The starting design was a nanobody of 124 residues, modelled against dephospho-CoA kinase from an unclassified member of the candidate division Zixibacteria.

Target sequence: MLIGITGQIGSGKTEVARLFRKHRAFVISADKIGHDVVDNDPKVLGKLVAAFGQGIINSRGRLNRKQLAQIAFSSTRGKAKLDSIVHPPLLKELSRQVRNAQIRNKLVVVDAALLIEWGWHKKVDYLLVVLAPNRAKIARLMNKGYSQREAHSRLKSQLSARRYRQVADRVIYNNKSLAALEVQVKEIISALTKKG

Starting nanobody: QVQLQESGGGLVQAGESLRLSCAASGGTFNIHYMGWFRQAPGKEREFVASIFGPNDLTYAMDFVKGRFTISRDNSKNTLYLQMNSLKPEDTAVYYCAAKVLVRGDGGRLREQYWGQGTQVTVSS

Backbone model:
């Protein structure tokens, strides 16, 4: 059984993924794979330097993630360029990790913000979409250091809640307590993991 | 190819009940996901309820929770929607949907199939 988890920035998607892990699902984080690819693949690093300049490398020849993010996310074109370099090796590694995990685990979860944009929602058995009220998403983003204007802009640039609902197999509303969220996660796990 | 045929729609008064059926055919006996969607005039198609997996995990939107019950008979490949306490706001064309694993270039992919729809009209 392969579950996909996705949702808008600030929706609490990562918290839902943590709850699945707490309840013995094998969780693969596409965000972590992306970080590993950027940090550890010399071909990817070479492409990033060619695209964004030597300023993304520190004095020891290692990637400065803050500098890369500052440069790349300063424009739509920069973000698109970053994604075009990082996503192909990310998706290749994601596929490899999912194949290996499915051999050894009854329940595998892919946690990815861009699952729908990648077409990966068609590769999972069950797509969970995490939604939250706009106020909660904005507050969560501001607690992470976004200005209110930046938080609104980030939400506006993503797929609409309607688009997420259109493709979801189930929507998890993160509009109440963590305990309420955990009840939903446990229900899903129980229904998808039949006891013999 | 999976084929879906809805039935059981009609004209009823507010407070009455209807039971919709959706017969699935096309040689697929293990459809893991089936659901109901609806489309009111001038509005976009919206999700109503779904049933998933061997244990029939059900999920329904809040606007129908407690009034509509989704179920299925896997021996007949038939999906049901029991609609109680109907309101004029429930007036729509109701569509059956199924998500079926098909073979693609990179392995299996899920594809969604739709029925033709059945009209439900609830008068005040």
């Amino acid at each position: 059984m392969l579950i996909g988890i996705t949702g808008q920035i600030g929706s609490g998607k990562t918290e839902v993924a943590r709850l699945f892990r707490k309840h013995r699902a094998f969780v693969i984080s596409a965000d972590k794979i992306g970080h590993d690819v950027v940090d550890n693949d010399p071909k990817v690093l070479g492409k990033l330097v060619a695209a964004f300049g030597q300023g993304i490398i520190n004095s020891r020849g290692r990637l400065n993630r803050k500098q890369l993010a500052q440069i790349a996310f300063s424009s739509t074109r920069g973000k698109a360029k970053l994604d075009s370099i990082v996503h192909p090796p990310l998706l290749k590694e994601l596929s490899r990790q999912v194949r290996n995990a499915q051999i050894r685990n009854k329940l595998v979860v892919v946690d990815a913000a861009l699952l729908i944009e990648w077409g990966w929602h068609k590769k999972v058995d069950y797509l969970l979409v995490v939604l939250a009220p706009n106020r909660a998403k904005i507050a969560r983003l501001m607690n992470k250091g976004y200005s209110q204007r930046e938080a609104h802009s980030r939400l506006k640039s993503q797929l609409s809640a309607r688009r997420y609902r259109q493709v979801a197999d189930r929507v998890i509303y993160n509009n109440k307590s963590l305990a309420a969220l955990e009840v939903q996660v446990k229900e899903i796990i129980s229904a998808l993991t039949k006891k013999g | 190819q999976v084929q879906l045929q809805e039935s059981g729609g009609g004209l009823v008064q507010a407070g009455e009940s209807l039971r919709l059926s959706c017969a699935a055919s096309g040689g697929t006996f293990n459809i893991h996901y089936m659901g109901w969607f609806r489309q009111a005039p001038g509005k976009e198609r919206e999700f109503v309820a779904s049933i998933f997996g061997p244990n029939d995990l059900t999920y329904a939107m809040d606007f129908v929770k407690g009034r509509f019950t989704i179920s299925r008979d896997n021996s007949k490949n038939t999906l049901y929607l029991q609609m109680n306490s109907l309101k004029p706001e429930d007036t729509a064309v109701y569509y059956c949907a199924a998500k079926v694993l098909v073979r693609g270039d990179g392995g299996r992919l899920r594809e969604q199939y739709w029925g033709q729809g059945t009209q439900v009209t609830v008068s005040s």

Residues are numbered sequentially along each chain, without an antibody scheme. All structures and outcomes here were computed, with no assay behind them.

The nanobody's CDR2 lay against a largely nonpolar patch formed by the target's Tyr126, Ile188, Ala191 and Leu192. Its CDR3 reached the target's Lys122 to Asp125, while binder residues Tyr33, Lys99 and Arg110 gathered around the target's Asp169. From the framework, Glu44 formed a salt bridge with the target's Arg162.

## Trial 1: N55V

The N55V variant was predicted to bind more strongly than the starting design. In CDR2, Asn55 had hydrogen-bonded to the backbone of the target's Ala191 and rested against Ala191 and Lys194. Valine touched the target's Leu192 and Lys195 instead, suggesting that a compact nonpolar group suited this helix end. Elsewhere, the binder's His32 gained contact with the target's Asp125, and its Tyr33 hydrogen-bonded to the backbone of Asp169. This variant became the working design.

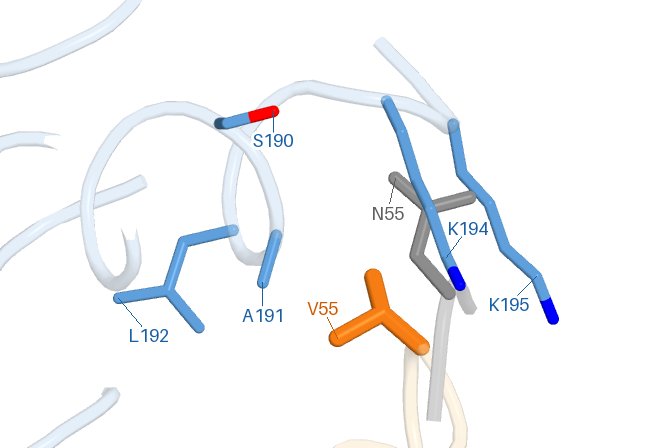
N55V near the target's Ala191, Leu192, Lys194 and Lys195, with the old side chain gray, the new one orange and target residues blue. Here and below, any dashes link polar atoms that lie close in one sampled model; a bond that most other predictions lack is treated as absent in the text.

## Trial 2: Y59I

With Y59I, modelled binding was much weaker than in the working design. Tyr59 in CDR2 had leaned on the target's Arg170 and hydrogen-bonded to the backbone of Val171. The variant could not be placed reliably, perhaps because isoleucine has neither tyrosine's reach nor its hydroxyl.

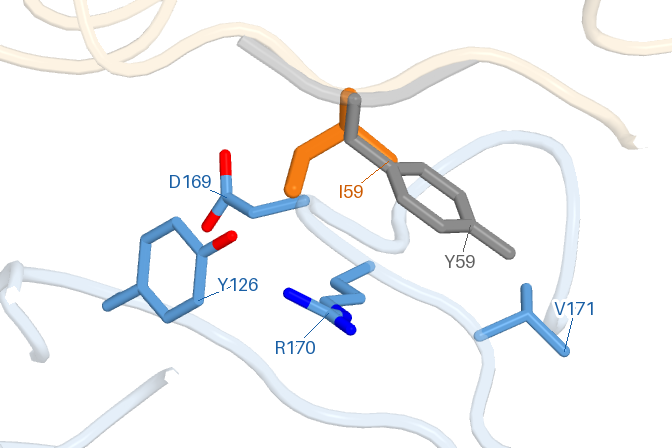
Y59I laid onto the earlier pose, beside the target's Arg170 and Val171.

## Trial 3: V55L

Placed in the working design, V55L shifted predicted binding sharply for the worse. Leucine touched only the target's Lys194, giving up valine's contacts with Leu192 and Lys195. The binder's His32 contact and Tyr33 hydrogen bond also disappeared. One extra carbon and a different branch point seemed to spoil the fit.

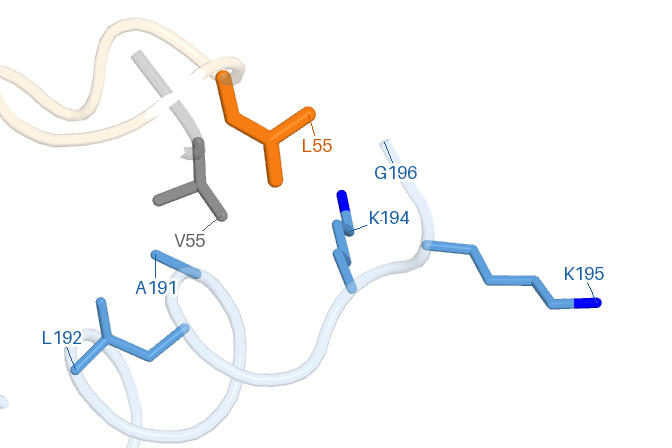
V55L beside the target's Leu192, Lys194 and Lys195.

## Trial 4: Y33E

Carrying Y33E, the binder was expected to bind far worse than the working design. Tyr33 in CDR1 had sat against the target's Asp169 and bonded to its backbone. Glutamate yielded no dependable pose, plausibly because it brought one negative charge up to another.

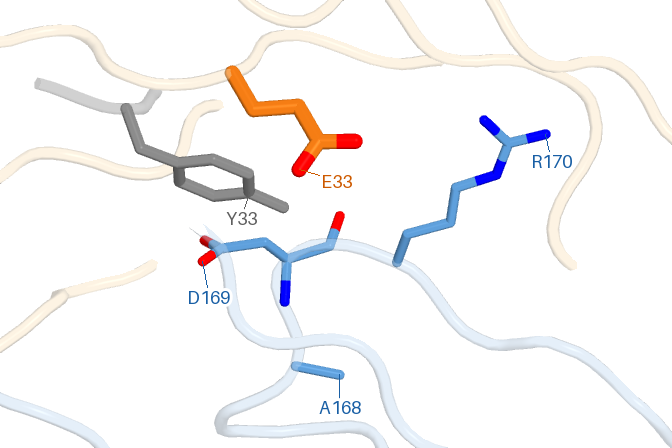
Y33E near the target's Ala168, Asp169 and Arg170.

## Trial 5: F52L

The F52L variant was predicted to bind much less strongly than the working design. The ring of Phe52 in CDR2 had spanned the target's Met1, Asp125, Tyr126 and Leu192. With leucine, the complex had no convincing arrangement. This version of the binder may have depended on the ring's broad surface.

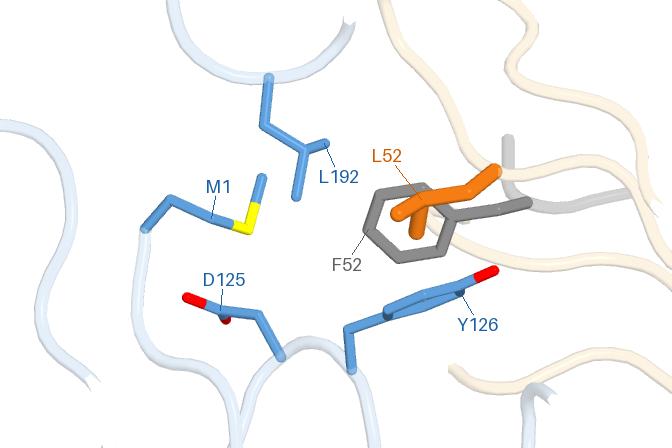
F52L among the target's Met1, Asp125, Tyr126 and Leu192.

## Trial 6: K99R

In the K99R variant, computed binding was about as strong as in the working design. Lys99 in CDR3 had formed a salt bridge with the target's Asp169 and a hydrogen bond to the backbone of Val167. Arginine kept both and added bonds to the backbone of Gln166 and Ala168. However, the pose shifted, and the binder's His32 contact and Tyr33 hydrogen bond were lost. Gains and losses apparently cancelled, and lysine stayed.

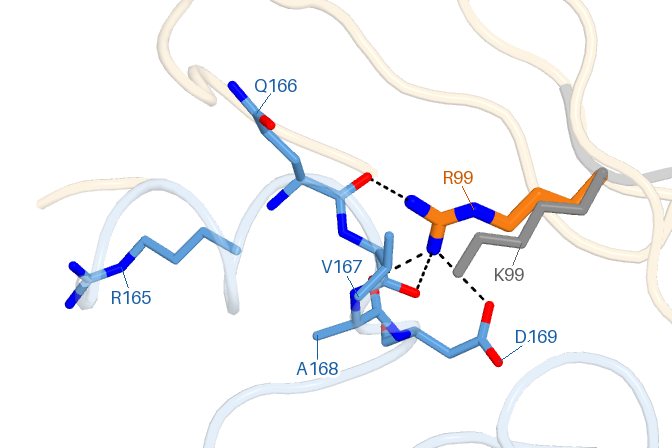
K99R beside the target's Gln166, Val167, Ala168 and Asp169.

## Trial 7: R110F

R110F moved predicted binding strongly in the unfavorable direction. Arg110 in CDR3 had made a salt bridge with the target's Asp169, hydrogen bonds to the backbone of Val124 and Asp125, and a backbone-to-backbone bond with Lys122. Phenylalanine left the docking uncertain, probably because its ring offers neither charge nor hydrogen-bond donors.

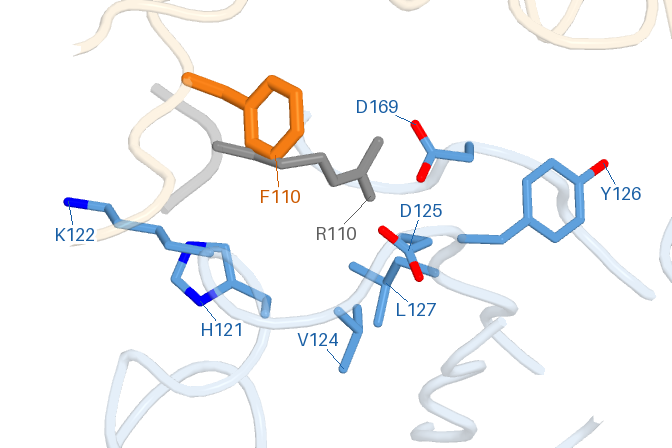
R110F near the target's Lys122, Val124, Asp125 and Asp169.

## Trial 8: V55M

Carrying V55M, the binder fell far below the working design in modelled binding. Like leucine, methionine met the target's Lys194 instead of Leu192 and Lys195, and the binder's His32 lost touch with the target's Asp125. Being nonpolar was seemingly not enough here without valine's compact shape.

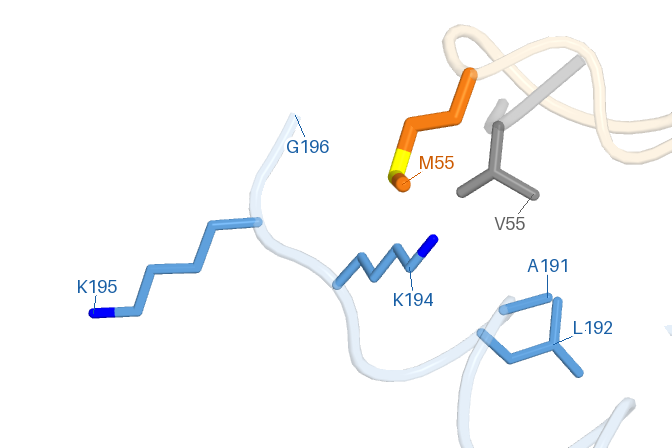
V55M beside the target's Leu192, Lys194 and Lys195.

## Trial 9: Y59L

The Y59L variant was expected to bind far less strongly than the working design. As with isoleucine, no trustworthy pose emerged. Neither aliphatic side chain, it appeared, could replace a flat ring against the target's Arg170 combined with a hydrogen bond to Val171.

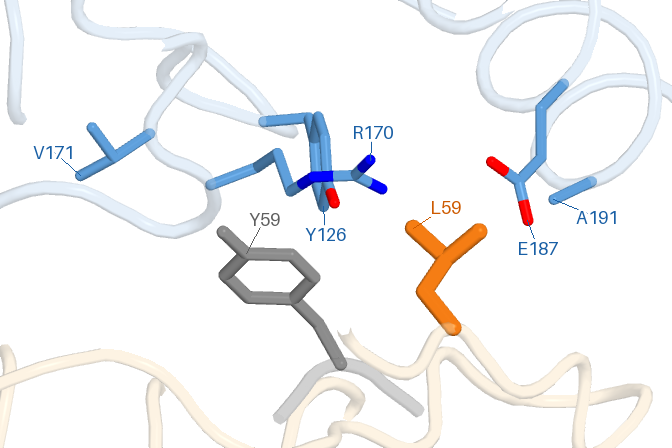
Y59L near the target's Tyr126, Arg170 and Val171.

## Trial 10: P54Q

With P54Q, predicted binding was much weaker than in the working design. Pro54 had only grazed the target's Lys195, and glutamine made no consistent contact, so the contacts did not explain the drop. Proline's rigidity may have helped shape CDR2.

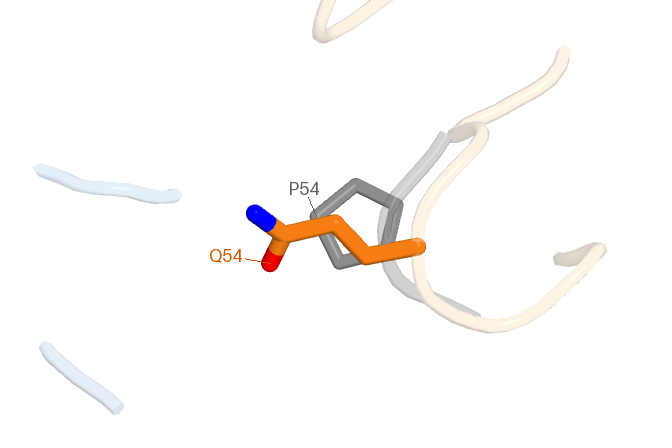
P54Q, with no target residue close enough to be drawn.

## Trial 11: R110Q

Introduced into the working design, R110Q greatly reduced computed binding, and the variant had no reliable placement. Glutamine can donate hydrogen bonds, but it is shorter than arginine and neutral. Together with the phenylalanine result, this suggested that linking the target's Asp169 to the backbone around Val124 took both length and positive charge.

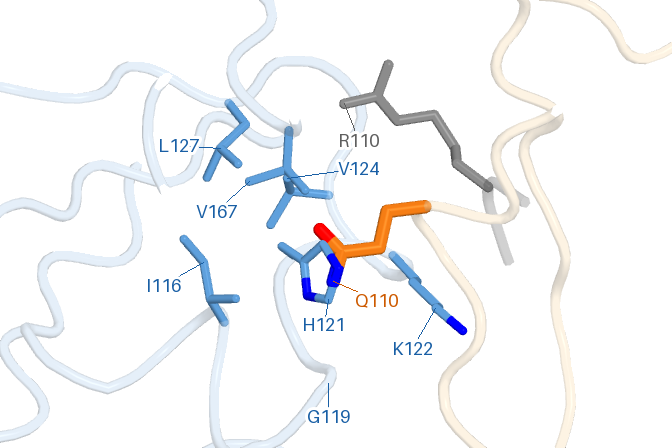
R110Q laid onto the earlier pose, near the target's His121, Lys122 and Val124.

## Trial 12: L109E

Carrying L109E, the binder was predicted to bind much like the working design. Leu109 in CDR3 had lain against the target's Lys122 and Lys123. Glutamate kept the first contact and formed a salt bridge with Lys123. Lysine offers a nonpolar stem and a charged tip, which may be why either partner served. Leucine was retained.

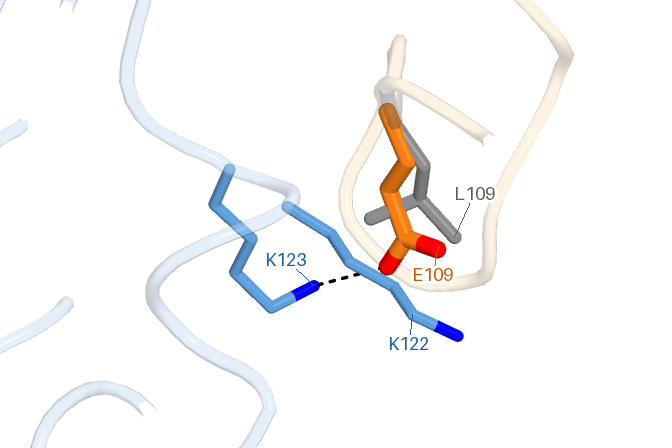
L109E beside the target's Lys122 and Lys123.

## Trial 13: Y33T

The Y33T variant was modelled as binding more strongly than the working design. Threonine only brushed the target's Asp169, where tyrosine had both packed and hydrogen-bonded, so contacts alone did not account for the gain. A small neutral residue may have eased crowding without the repulsion expected from glutamate. Y33T joined N55V in the working design.

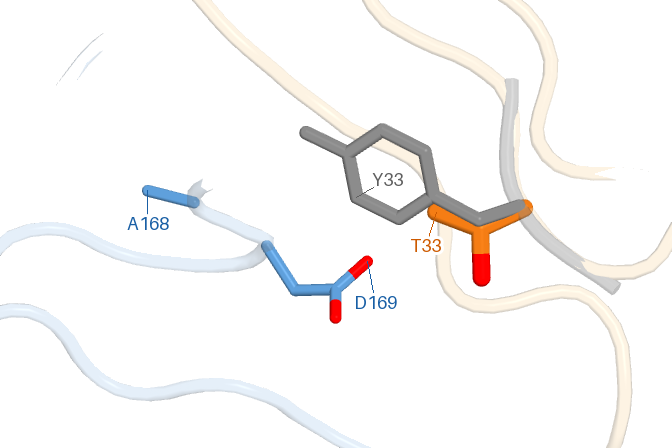
Y33T near the target's Ala168 and Asp169.

## Trial 14: H32N/F52L/L101W

In the H32N/F52L/L101W variant, predicted binding was stronger than in the working design. In CDR1, His32 had simply touched the target's Asp125, whereas asparagine hydrogen-bonded to its backbone. Leu52 kept contact with the target's Tyr126 but lost Met1 and Leu192. In CDR3, Leu101 had made no lasting contact, while tryptophan spread across the target's Lys123, Val124 and Asp125. The binder also gained a hydrogen bond from Thr33 to the target's Asp169 and a salt bridge from Arg108 to Asp125.

All three edits were carried forward, and none could be credited alone. F52L had fared badly by itself, so its new companions or the earlier Y33T may have made up for the missing ring.

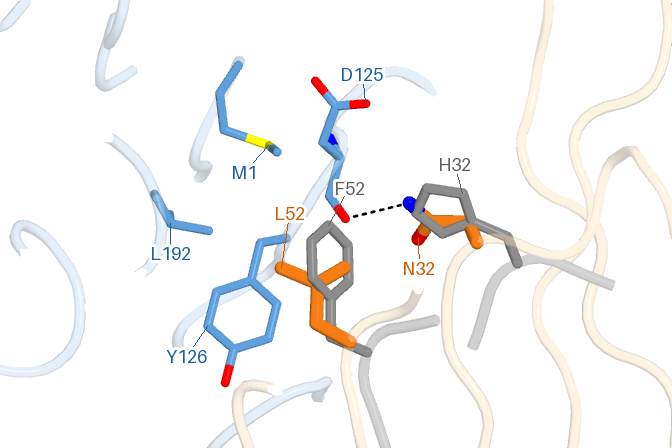
F52L and H32N near the target's Met1, Asp125, Tyr126 and Leu192.

## Trial 15: F29S/G104I/G107E

F29S/G104I/G107E left computed binding roughly where it was. Binder positions 29 and 104 had no persistent target contact before or after. In CDR3, Glu107 made a salt bridge with the target's Lys123 that glycine could not, but the bridge from the binder's Arg108 to the target's Asp125 vanished. This may have been an even trade, and the edits were not kept.

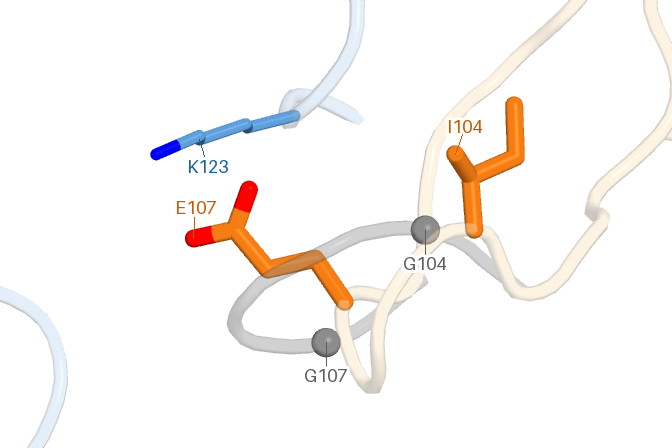
G107E and G104I, with the target's Lys123.

## Trial 16: Y59N/R108Y/L109I

Carrying Y59N/R108Y/L109I, the binder was expected to bind far worse than the working design. Asn59 hydrogen-bonded to the target's Arg170 but lost tyrosine's hold on Val171. Tyr108 made no stable contact where arginine had paired with the target's Asp125, and Ile109 kept the target's Lys122 but lost Lys123. The blame could not be divided, although the result agreed with the earlier substitutions of Tyr59.

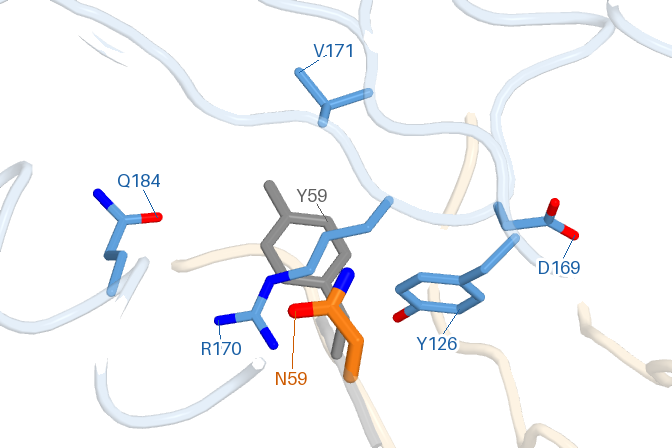
Y59N near the target's Asp169, Arg170 and Val171.

## The resulting design

The best design overall came from trial 14 and carried H32N/Y33T/F52L/N55V/L101W. It was predicted to bind far better than the starting nanobody, with a confidently modelled interface.

Final sequence: QVQLQESGGGLVQAGESLRLSCAASGGTFNINTMGWFRQAPGKEREFVASILGPVDLTYAMDFVKGRFTISRDNSKNTLYLQMNSLKPEDTAVYYCAAKVWVRGDGGRLREQYWGQGTQVTVSS

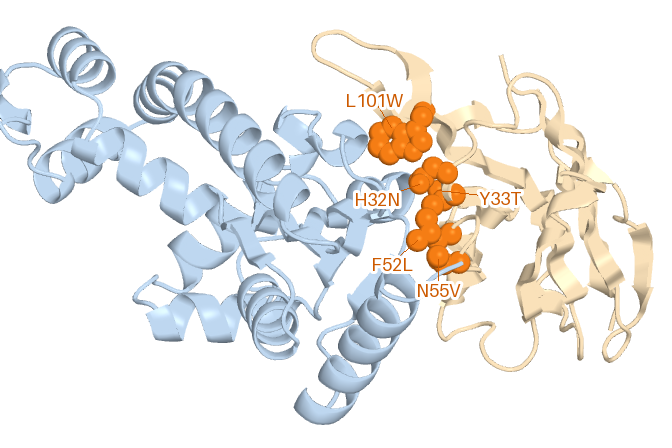
The whole final complex, with the target pale blue, the binder pale orange and side chains that differ from the start as orange spheres.

## What this target wants

The predictions favored positive charge around the target's Asp169: arginine at binder position 110, which also bonded to the backbone from His121 to Asp125, and lysine or arginine at 99. Nearby, position 33 did best with small, neutral threonine. They also favored tyrosine at 59 against the target's Arg170 and Val171, compact valine at 55 and proline at 54. Asn32, Leu52 and Trp101 were supported as a set around the target's Lys123 to Tyr126.

The changes to avoid, by these predictions, were an acid at binder position 33, longer nonpolar side chains at 55, replacing Tyr59, Pro54 or Arg110, and shrinking Phe52 without other support. New salt bridges to the target's Lys123 were tolerated but brought no clear predicted gain.